Target, a TetR/AcrR family transcriptional regulator from Actinomycetes: MARDTRQRMIAQAALLFRGRGYAGTGIREIAEAAGANRGVIYHHFPGGKAEVATEVLASVDSMVSPAIAAVCATQDPVPAMHAILAATKFVMTGGEQPPGCTVAAITLGAGPDEPALHTLTRDIFRRWRTPFRECLQRNGFDDDTATNLATLLIAGMEGALVLCRAEDTTEPLDQVAAALEHALTRTN

Starting binder, a 68-residue minibinder: MKTRKEKIREKLDQLIAGARFLESQVEQLAEAVDADDEDAIDRALSHIEDLLRKMRKVVEEIVELARE

In silico complex, binder last:
Amino acid sequence: MARDTRQRMIAQAALLFRGRGYAGTGIREIAEAAGANRGVIYHHFPGGKAEVATEVLASVDSMVSPAIAAVCATQDPVPAMHAILAATKFVMTGGEQPPGCTVAAITLGAGPDEPALHTLTRDIFRRWRTPFRECLQRNGFDDDTATNLATLLIAGMEGALVLCRAEDTTEPLDQVAAALEHALTRTN
Amino acid sequence: MKTRKEKIREKLDQLIAGARFLESQVEQLAEAVDADDEDAIDRALSHIEDLLRKMRKVVEEIVELARE
């Protein structure tokens, strides 16, 4: 089974999209990073870069969504928020590429003529917020406040990653965590 | 300026995060095997390999900090 080649292409594409943006990453670069040629990529992904991006989104979400759900199901809001931001630091910083979120990179780089990518990224960001919103609701937050704070968690995470990249440090993630802790302990 | 102890604690938080991802992906692999879902098996295995590599690097960083 050719699991290594296809999965290497997906993994390398995810990293390149994170580091160079979706629009700035070409099929040739993905092939080189995966140790393959362009023909091999088109064999696995006849739809080209957009099909690669679809598979990248499925792969990233299959890792992140279950982890967020598990943390939110077992912990109160403050420790769950800290666990989610620690997970962000572990997954989305470090390595050969600058800090960043692959889903965000595809969101920002996909054009209006790629509506399938728009739908997929929208649904992923909704899936990431839902367990935390539900955790908040179980802990006495009203529906509007829970929605706003879950949105703030993901928006703060994404904004912090931009700052991490610009400043060459992960401190912005710690600063967002501290601000969210205040919001979570003063809002009820 | 962060102390060595504070730097090590941050790395431990990352390692704990990695362990949580690993447990989740092993569960995903088990479900994929039960369903005979070849694509899901390949995805979970790829994630497990990447997580183990990242966790090894974090452990190496902790070892280096502990020697300072």

The binder lays two helices against a mostly helical site. Its Phe21 rests on a nonpolar patch formed by the target's Met63, Ala67, Ala87, Phe90 and Val91, with polar and charged residues around the rim.

All structures and binding outcomes here are computed, not measured. Each design edits the parent sequence, meaning the best so far, and is compared with it.

## Design 1

Problem: Binder Asp42 touches target Arg3 and Gln7, Leu51 touches target Met63 and Phe90, and Leu45 has no steady contact. What's the verdict on Asp42Gln, Leu45Lys and Leu51Tyr?

Solution: Unfavourable, with much weaker predicted binding. Gln42 loses target Arg3, while Tyr51 keeps leucine's partners. Lost charge or added bulk could be responsible.

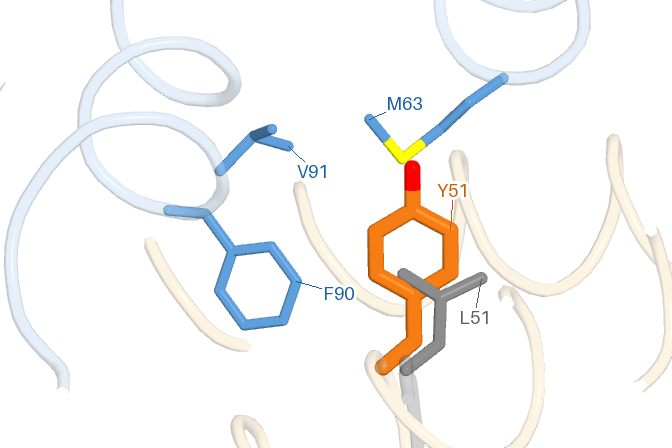
Leu51Tyr beside target Met63, Phe90 and Val91, with the old side chain gray, the new one orange and target residues blue. Throughout, dashed lines are the polar contacts of just the one model drawn; some don't hold up in repeat predictions, and the text doesn't count them.

## Design 2

Problem: Binder Phe21 and Leu51 sit on the nonpolar patch, and Glu49 has no steady partner. Would Phe21Pro, Glu49Arg and Leu51Glu leave binding unaffected?

Solution: No, predicted binding drops sharply, and the binder cannot be placed reliably. Proline disrupts helices, and glutamate probably suits this greasy surface poorly.

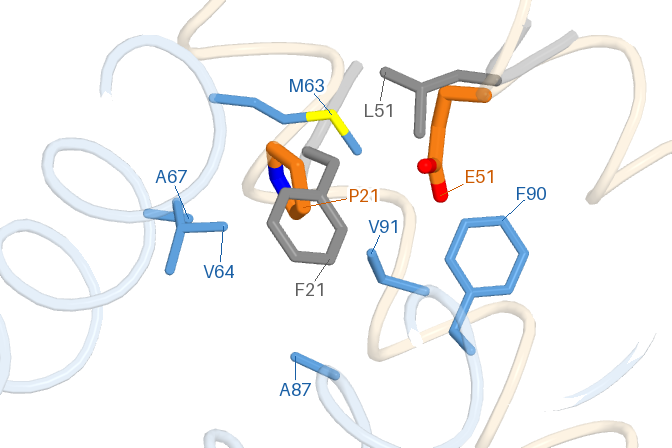
Phe21Pro and Leu51Glu, overlaid on the parent's pose, near target Met63 and Phe90.

## Design 3

Problem: Binder Gln25 hydrogen-bonds to the target's Ser62 backbone, while Ile41 and Glu49 lack steady contacts. Could Gln25Phe, Ile41Thr and Glu49Lys tighten the hold?

Solution: No, the modelled hold is far looser. Phe25 meets target Met63 and Lys49 forms a salt bridge with target Asp4, but these may not repay the lost hydrogen bond and reduced packing by binder Leu51 and Met55.

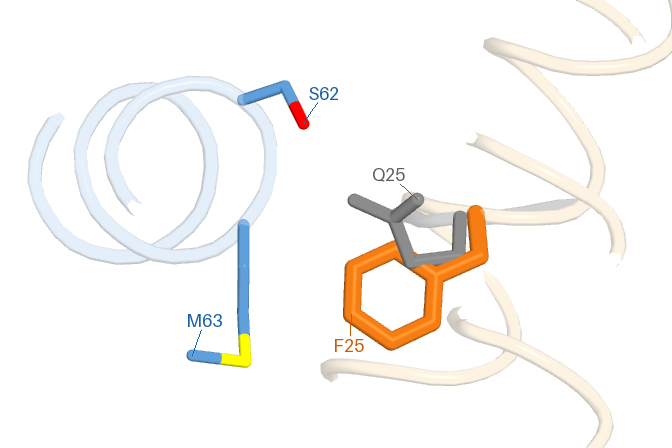
Gln25Phe beside target Ser62 and Met63.

## Design 4

Problem: Binder Glu10 lies near another negative charge, target Asp174. Is binding better after Glu10Asp, or not?

Solution: Better, by prediction, and the edit is carried forward. Asp10 remains near that charge, so relief of repulsion is no clear explanation. The shorter side chain may let the helix settle differently: binder Gln14 now touches target Phe90, and Gln28 bonds to the target's Ser62 backbone.

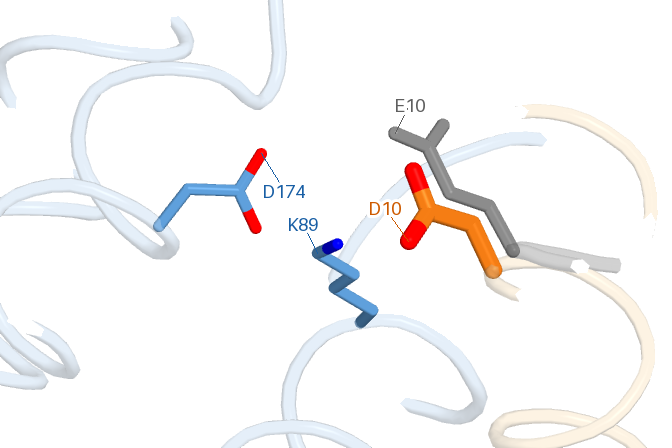
Glu10Asp beside target Lys89 and Asp174.

## Design 5

Problem: In the new parent, Asp10 neighbours target Asp174, Ala17 touches target Ala87, and Asp42 pairs with target Arg3. What's the verdict on Asp10Glu, Ala17Val and Asp42Glu?

Solution: Unfavourable, with weaker computed binding. Glu42 keeps its salt bridge and Val17 adds target Ala86 and Phe90, but binder Lys2 loses its bridge to target Asp174. Undoing the previous edit plausibly contributes.

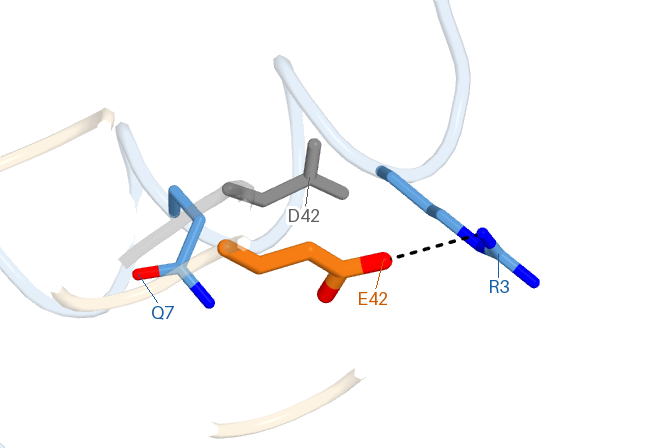
Asp42Glu beside target Arg3 and Gln7.

## Design 6

Problem: Binder Ala17 rests against target Ala87. Is it true that Ala17Ser would leave binding unaffected?

Solution: No, binding is predicted to drop. Ser17 hydrogen-bonds to that alanine's backbone and touches target Phe90, yet binder Gln28 loses its own bond. A hydroxyl may cost more to bury here than it earns.

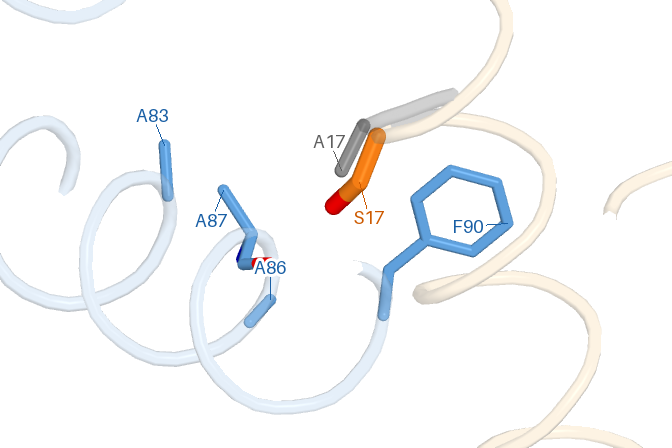
Ala17Ser beside target Ala86, Ala87 and Phe90.

## Design 7

Problem: Binder Arg20 only grazes target Val71, Gln75 and Ala83. Could Arg20Leu give a tighter hold?

Solution: No, a looser hold is predicted. Leu20 settles on target Val71, but binder Gln14 and Gln28 lose the contacts they gained in design 4, perhaps outweighing the new packing.

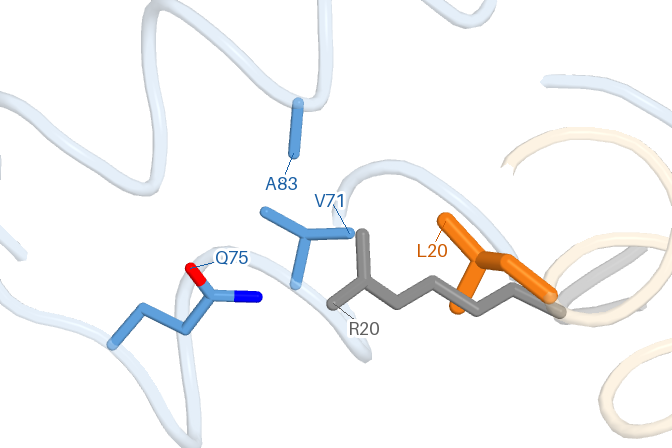
Arg20Leu beside target Val71, Gln75 and Ala83.

## Design 8

Problem: Binder Asp39 brushes target Arg6 and Gln7, Asp42 pairs with target Arg3, and Arg43 touches target Ser59. Is binding better after Asp39Gln, Asp42His and Arg43Gln?

Solution: Not better; predicted binding is about the same, so the parent stays. His42 lies against target Asp4 and Gln7, and Gln43 hydrogen-bonds to target Ser62. These polar contacts may offset the lost salt bridges to target Arg3.

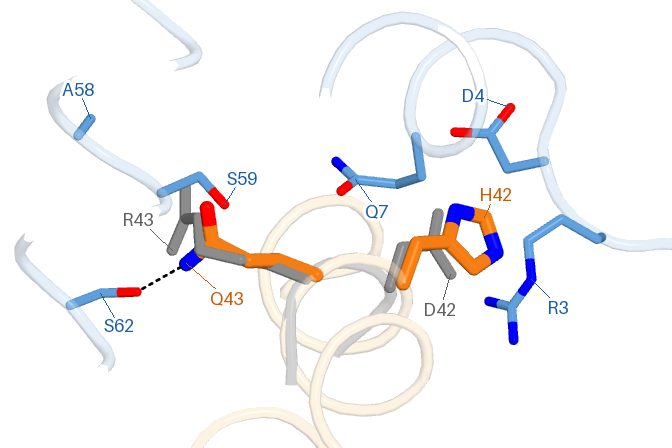
Asp42His and Arg43Gln near target Arg3, Asp4, Gln7, Ser59 and Ser62.

## Design 9

Problem: Binder Ala17, Glu38 and Arg43 contact target Ala87, Arg3 and Ser59, respectively. What's the verdict on Ala17Tyr, Glu38Asp and Arg43His?

Solution: Strongly unfavourable in the prediction, with no dependable placement of the binder. Tyrosine may be too large for alanine's space, though its effect is not isolated.

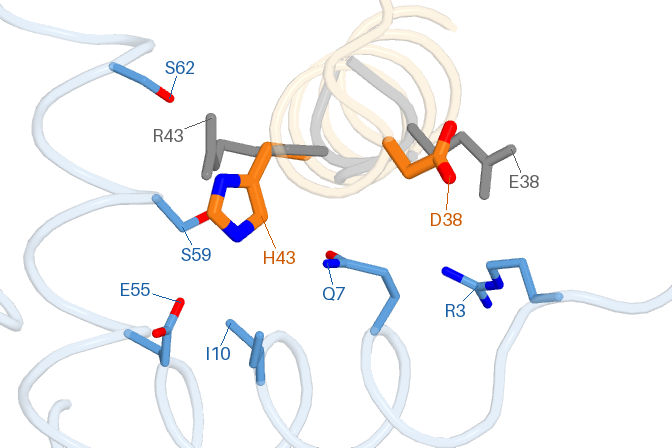
Arg43His and Glu38Asp near target Arg3, Gln7, Glu55 and Ser59.

## Design 10

Problem: Binder Ala17 touches target Ala87, Gln28 bonds to target Ser62, and Asp42 pairs with target Arg3. Would Ala17Gly, Gln28Arg and Asp42Tyr leave binding unaffected?

Solution: No, computed binding falls steeply. Gly17 loses contact, Arg28 trades the hydrogen bond for target Pro66, and Tyr42 packs without a salt bridge. Binder Phe21 also leaves target Phe90, suggesting a loosened core.

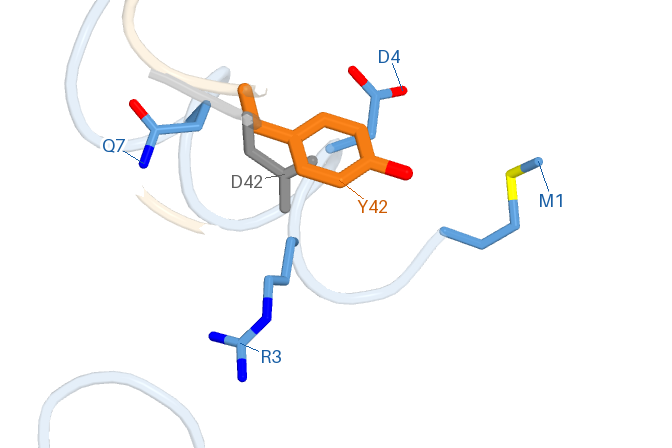
Asp42Tyr beside target Arg3, Asp4 and Gln7.

## Design 11

Problem: Binder Arg43 lies against target Ser59. Could Arg43Tyr tighten the hold?

Solution: No, the predicted hold is much looser. Tyr43 keeps that contact and adds a hydrogen bond to target Glu55, so the contacts don't explain the loss. A rigid ring may fit worse than a flexible chain.

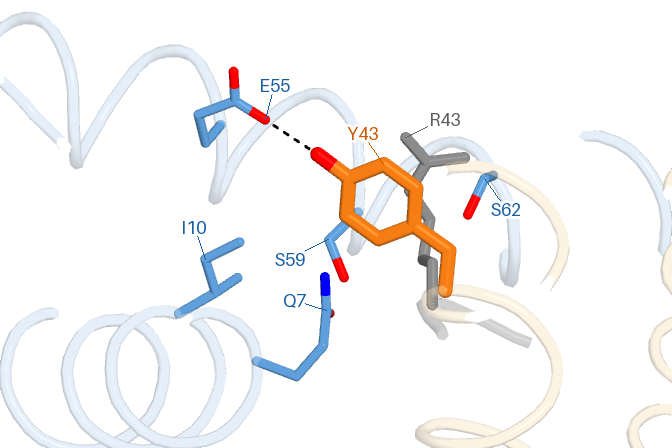
Arg43Tyr beside target Glu55, Ser59 and Ser62.

## Design 12

Problem: Binder Arg20 skims target Val71, Gln75 and Ala83, Ser46 skims target Gln7 and Ala11, and Arg53 has no steady partner. Is binding better after Arg20Val, Ser46Tyr and Arg53Trp, or not?

Solution: Better, yes, as modelled, and all three join the parent sequence. Val20 packs against target Ala67, Tyr46 against target Gln7 and Ala11, and Trp53 against target Gly94. Binder Lys54 also reaches target Val91 and Thr93. Broader packing probably helps, though no single edit can take the credit.

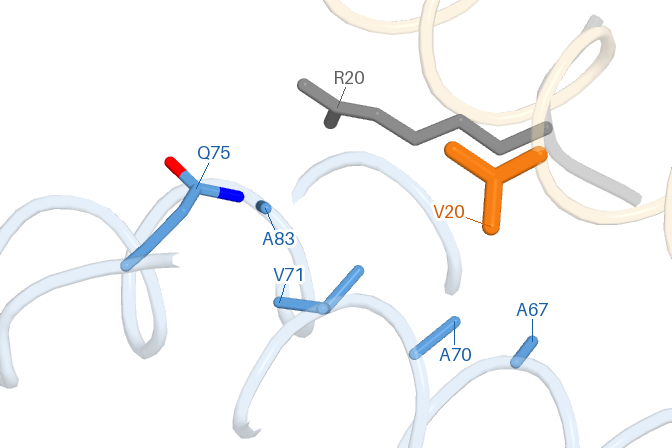
Arg20Val near target Ala67, Ala70 and Val71.

## Design 13

Problem: Binder Lys2 pairs with target Asp174, Gln28 bonds to the target's Ser62 backbone, and Lys57 brushes target Thr93. What's the verdict on Lys2Pro, Gln28Glu and Lys57Arg?

Solution: Unfavourable, with far weaker predicted binding. Pro2 and Arg57 make no steady contact, and Glu28, lacking glutamine's side-chain hydrogen donor, rests on target Pro66. Binder Trp53 and Lys54 also lose their recent gains, which likely adds to the cost.

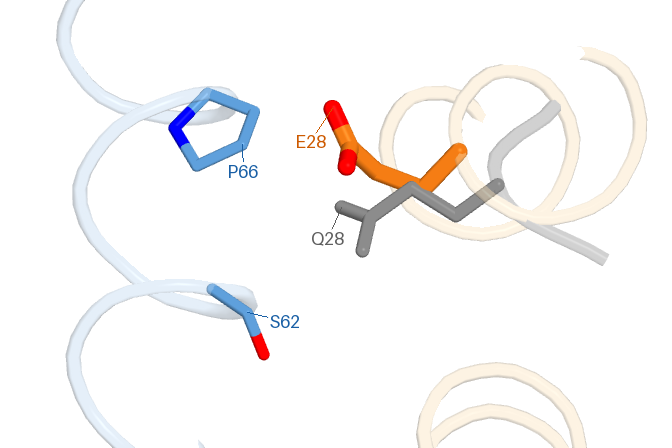
Gln28Glu beside target Ser62 and Pro66.

## Design 14

Problem: Binder Gln25 contacts target Ser62 and Met63, while Met55 and Val58 both touch target Phe90, the valine also reaching Thr93. Would Gln25Asp, Met55Ile and Val58Ala leave binding unaffected?

Solution: No, binding is expected to drop greatly. Asp25 and Ile55 only graze the target, and Ala58 loses contact. These shorter side chains probably leave the nonpolar patch poorly covered.

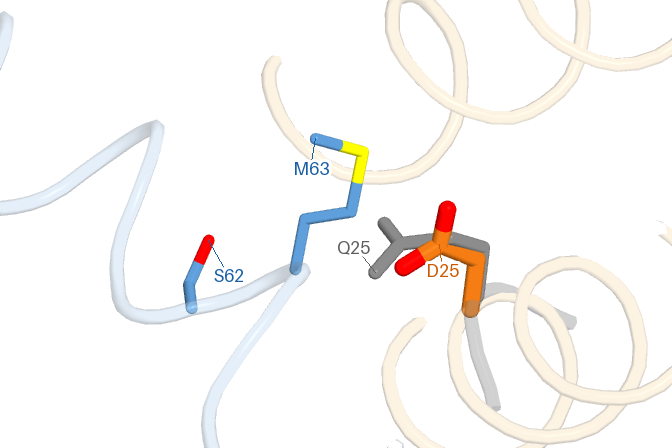
Gln25Asp beside target Ser62 and Met63.

## Design 15

Problem: Binder Asp39 and Lys57 lightly touch target Arg6 and Thr93, respectively, and Leu51 contacts target Met63 and Phe90. Could Asp39Arg, Leu51Thr and Lys57Ile tighten the hold?

Solution: Yes, a tighter hold is predicted, and all three are carried forward. Arg39 lies against target Arg6 despite their like charges, Thr51 keeps only target Phe90, and Ile57 packs on target Thr93. The new packing may outweigh the repulsion and the loss of binder Gln25's hydrogen bond.

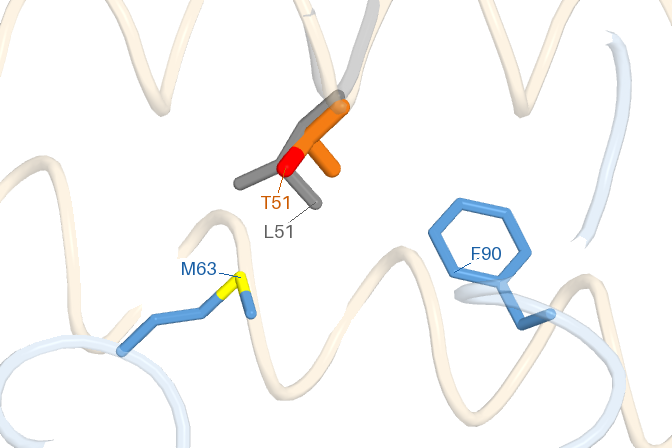
Leu51Thr beside target Met63 and Phe90.

## Design 16

Problem: Binder Gly18 grazes target Phe90, Thr51 rests on it, and Phe21 spans the nonpolar patch. Is binding better after Gly18Glu, Phe21Trp and Thr51Leu, or not?

Solution: Not better; it is predicted to be far worse. The binder shifts, all three positions lose target Phe90, and the salt bridges from binder Lys2 and Asp10 break. The larger side chains may crowd the centre.

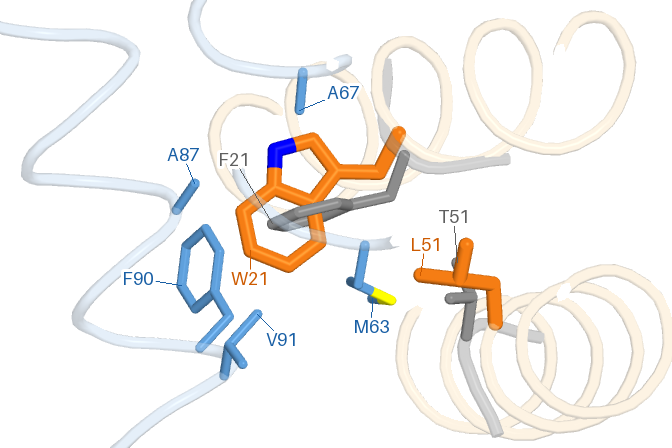
Phe21Trp and Thr51Leu near target Met63, Ala67, Ala87, Phe90 and Val91.

## What the target wants

The best overall is design 15, with far better predicted binding than the start and a confidently modelled interface. It carries Glu10Asp, Arg20Val, Asp39Arg, Ser46Tyr, Leu51Thr, Arg53Trp and Lys57Ile.

Final binder: MKTRKEKIRDKLDQLIAGAVFLESQVEQLAEAVDADDERAIDRALYHIEDTLWKMRIVVEEIVELARE

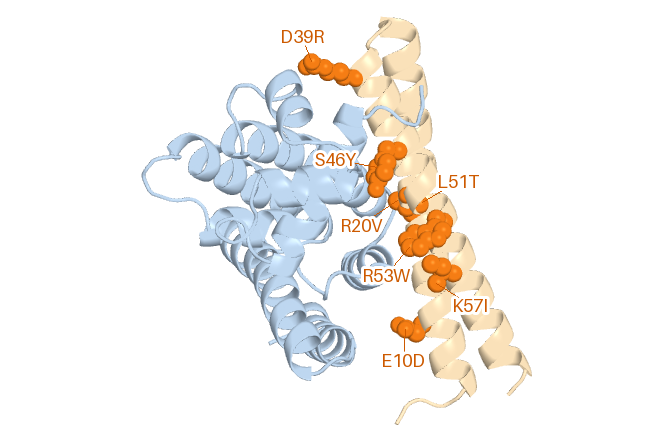
The final complex, with the target pale blue, the binder pale orange and side chains that differ from the start as orange spheres.

The predictions favor a snug, largely nonpolar centre. Binder Phe21 spans the patch, Ala17 fits against target Ala87, and Gln14, Thr51, Lys54, Met55 and Val58 surround target Phe90.

At the edges, they favor added packing from binder Val20, Tyr46, Trp53 and Ile57, although these arrived in groups. Polar partners complete the fit: binder Asp10 pairs with target Lys89, Lys2 with target Asp174, Gln28 with the target's Ser62 backbone, and His47 with target Ser59.

On their own, serine at binder position 17, leucine at 20 and tyrosine at 43 each weaken predicted binding despite adding a contact. The combined edits also caution against replacing Phe21, crowding the centre, or shortening the side chains that cover target Phe90 at binder positions 55 and 58.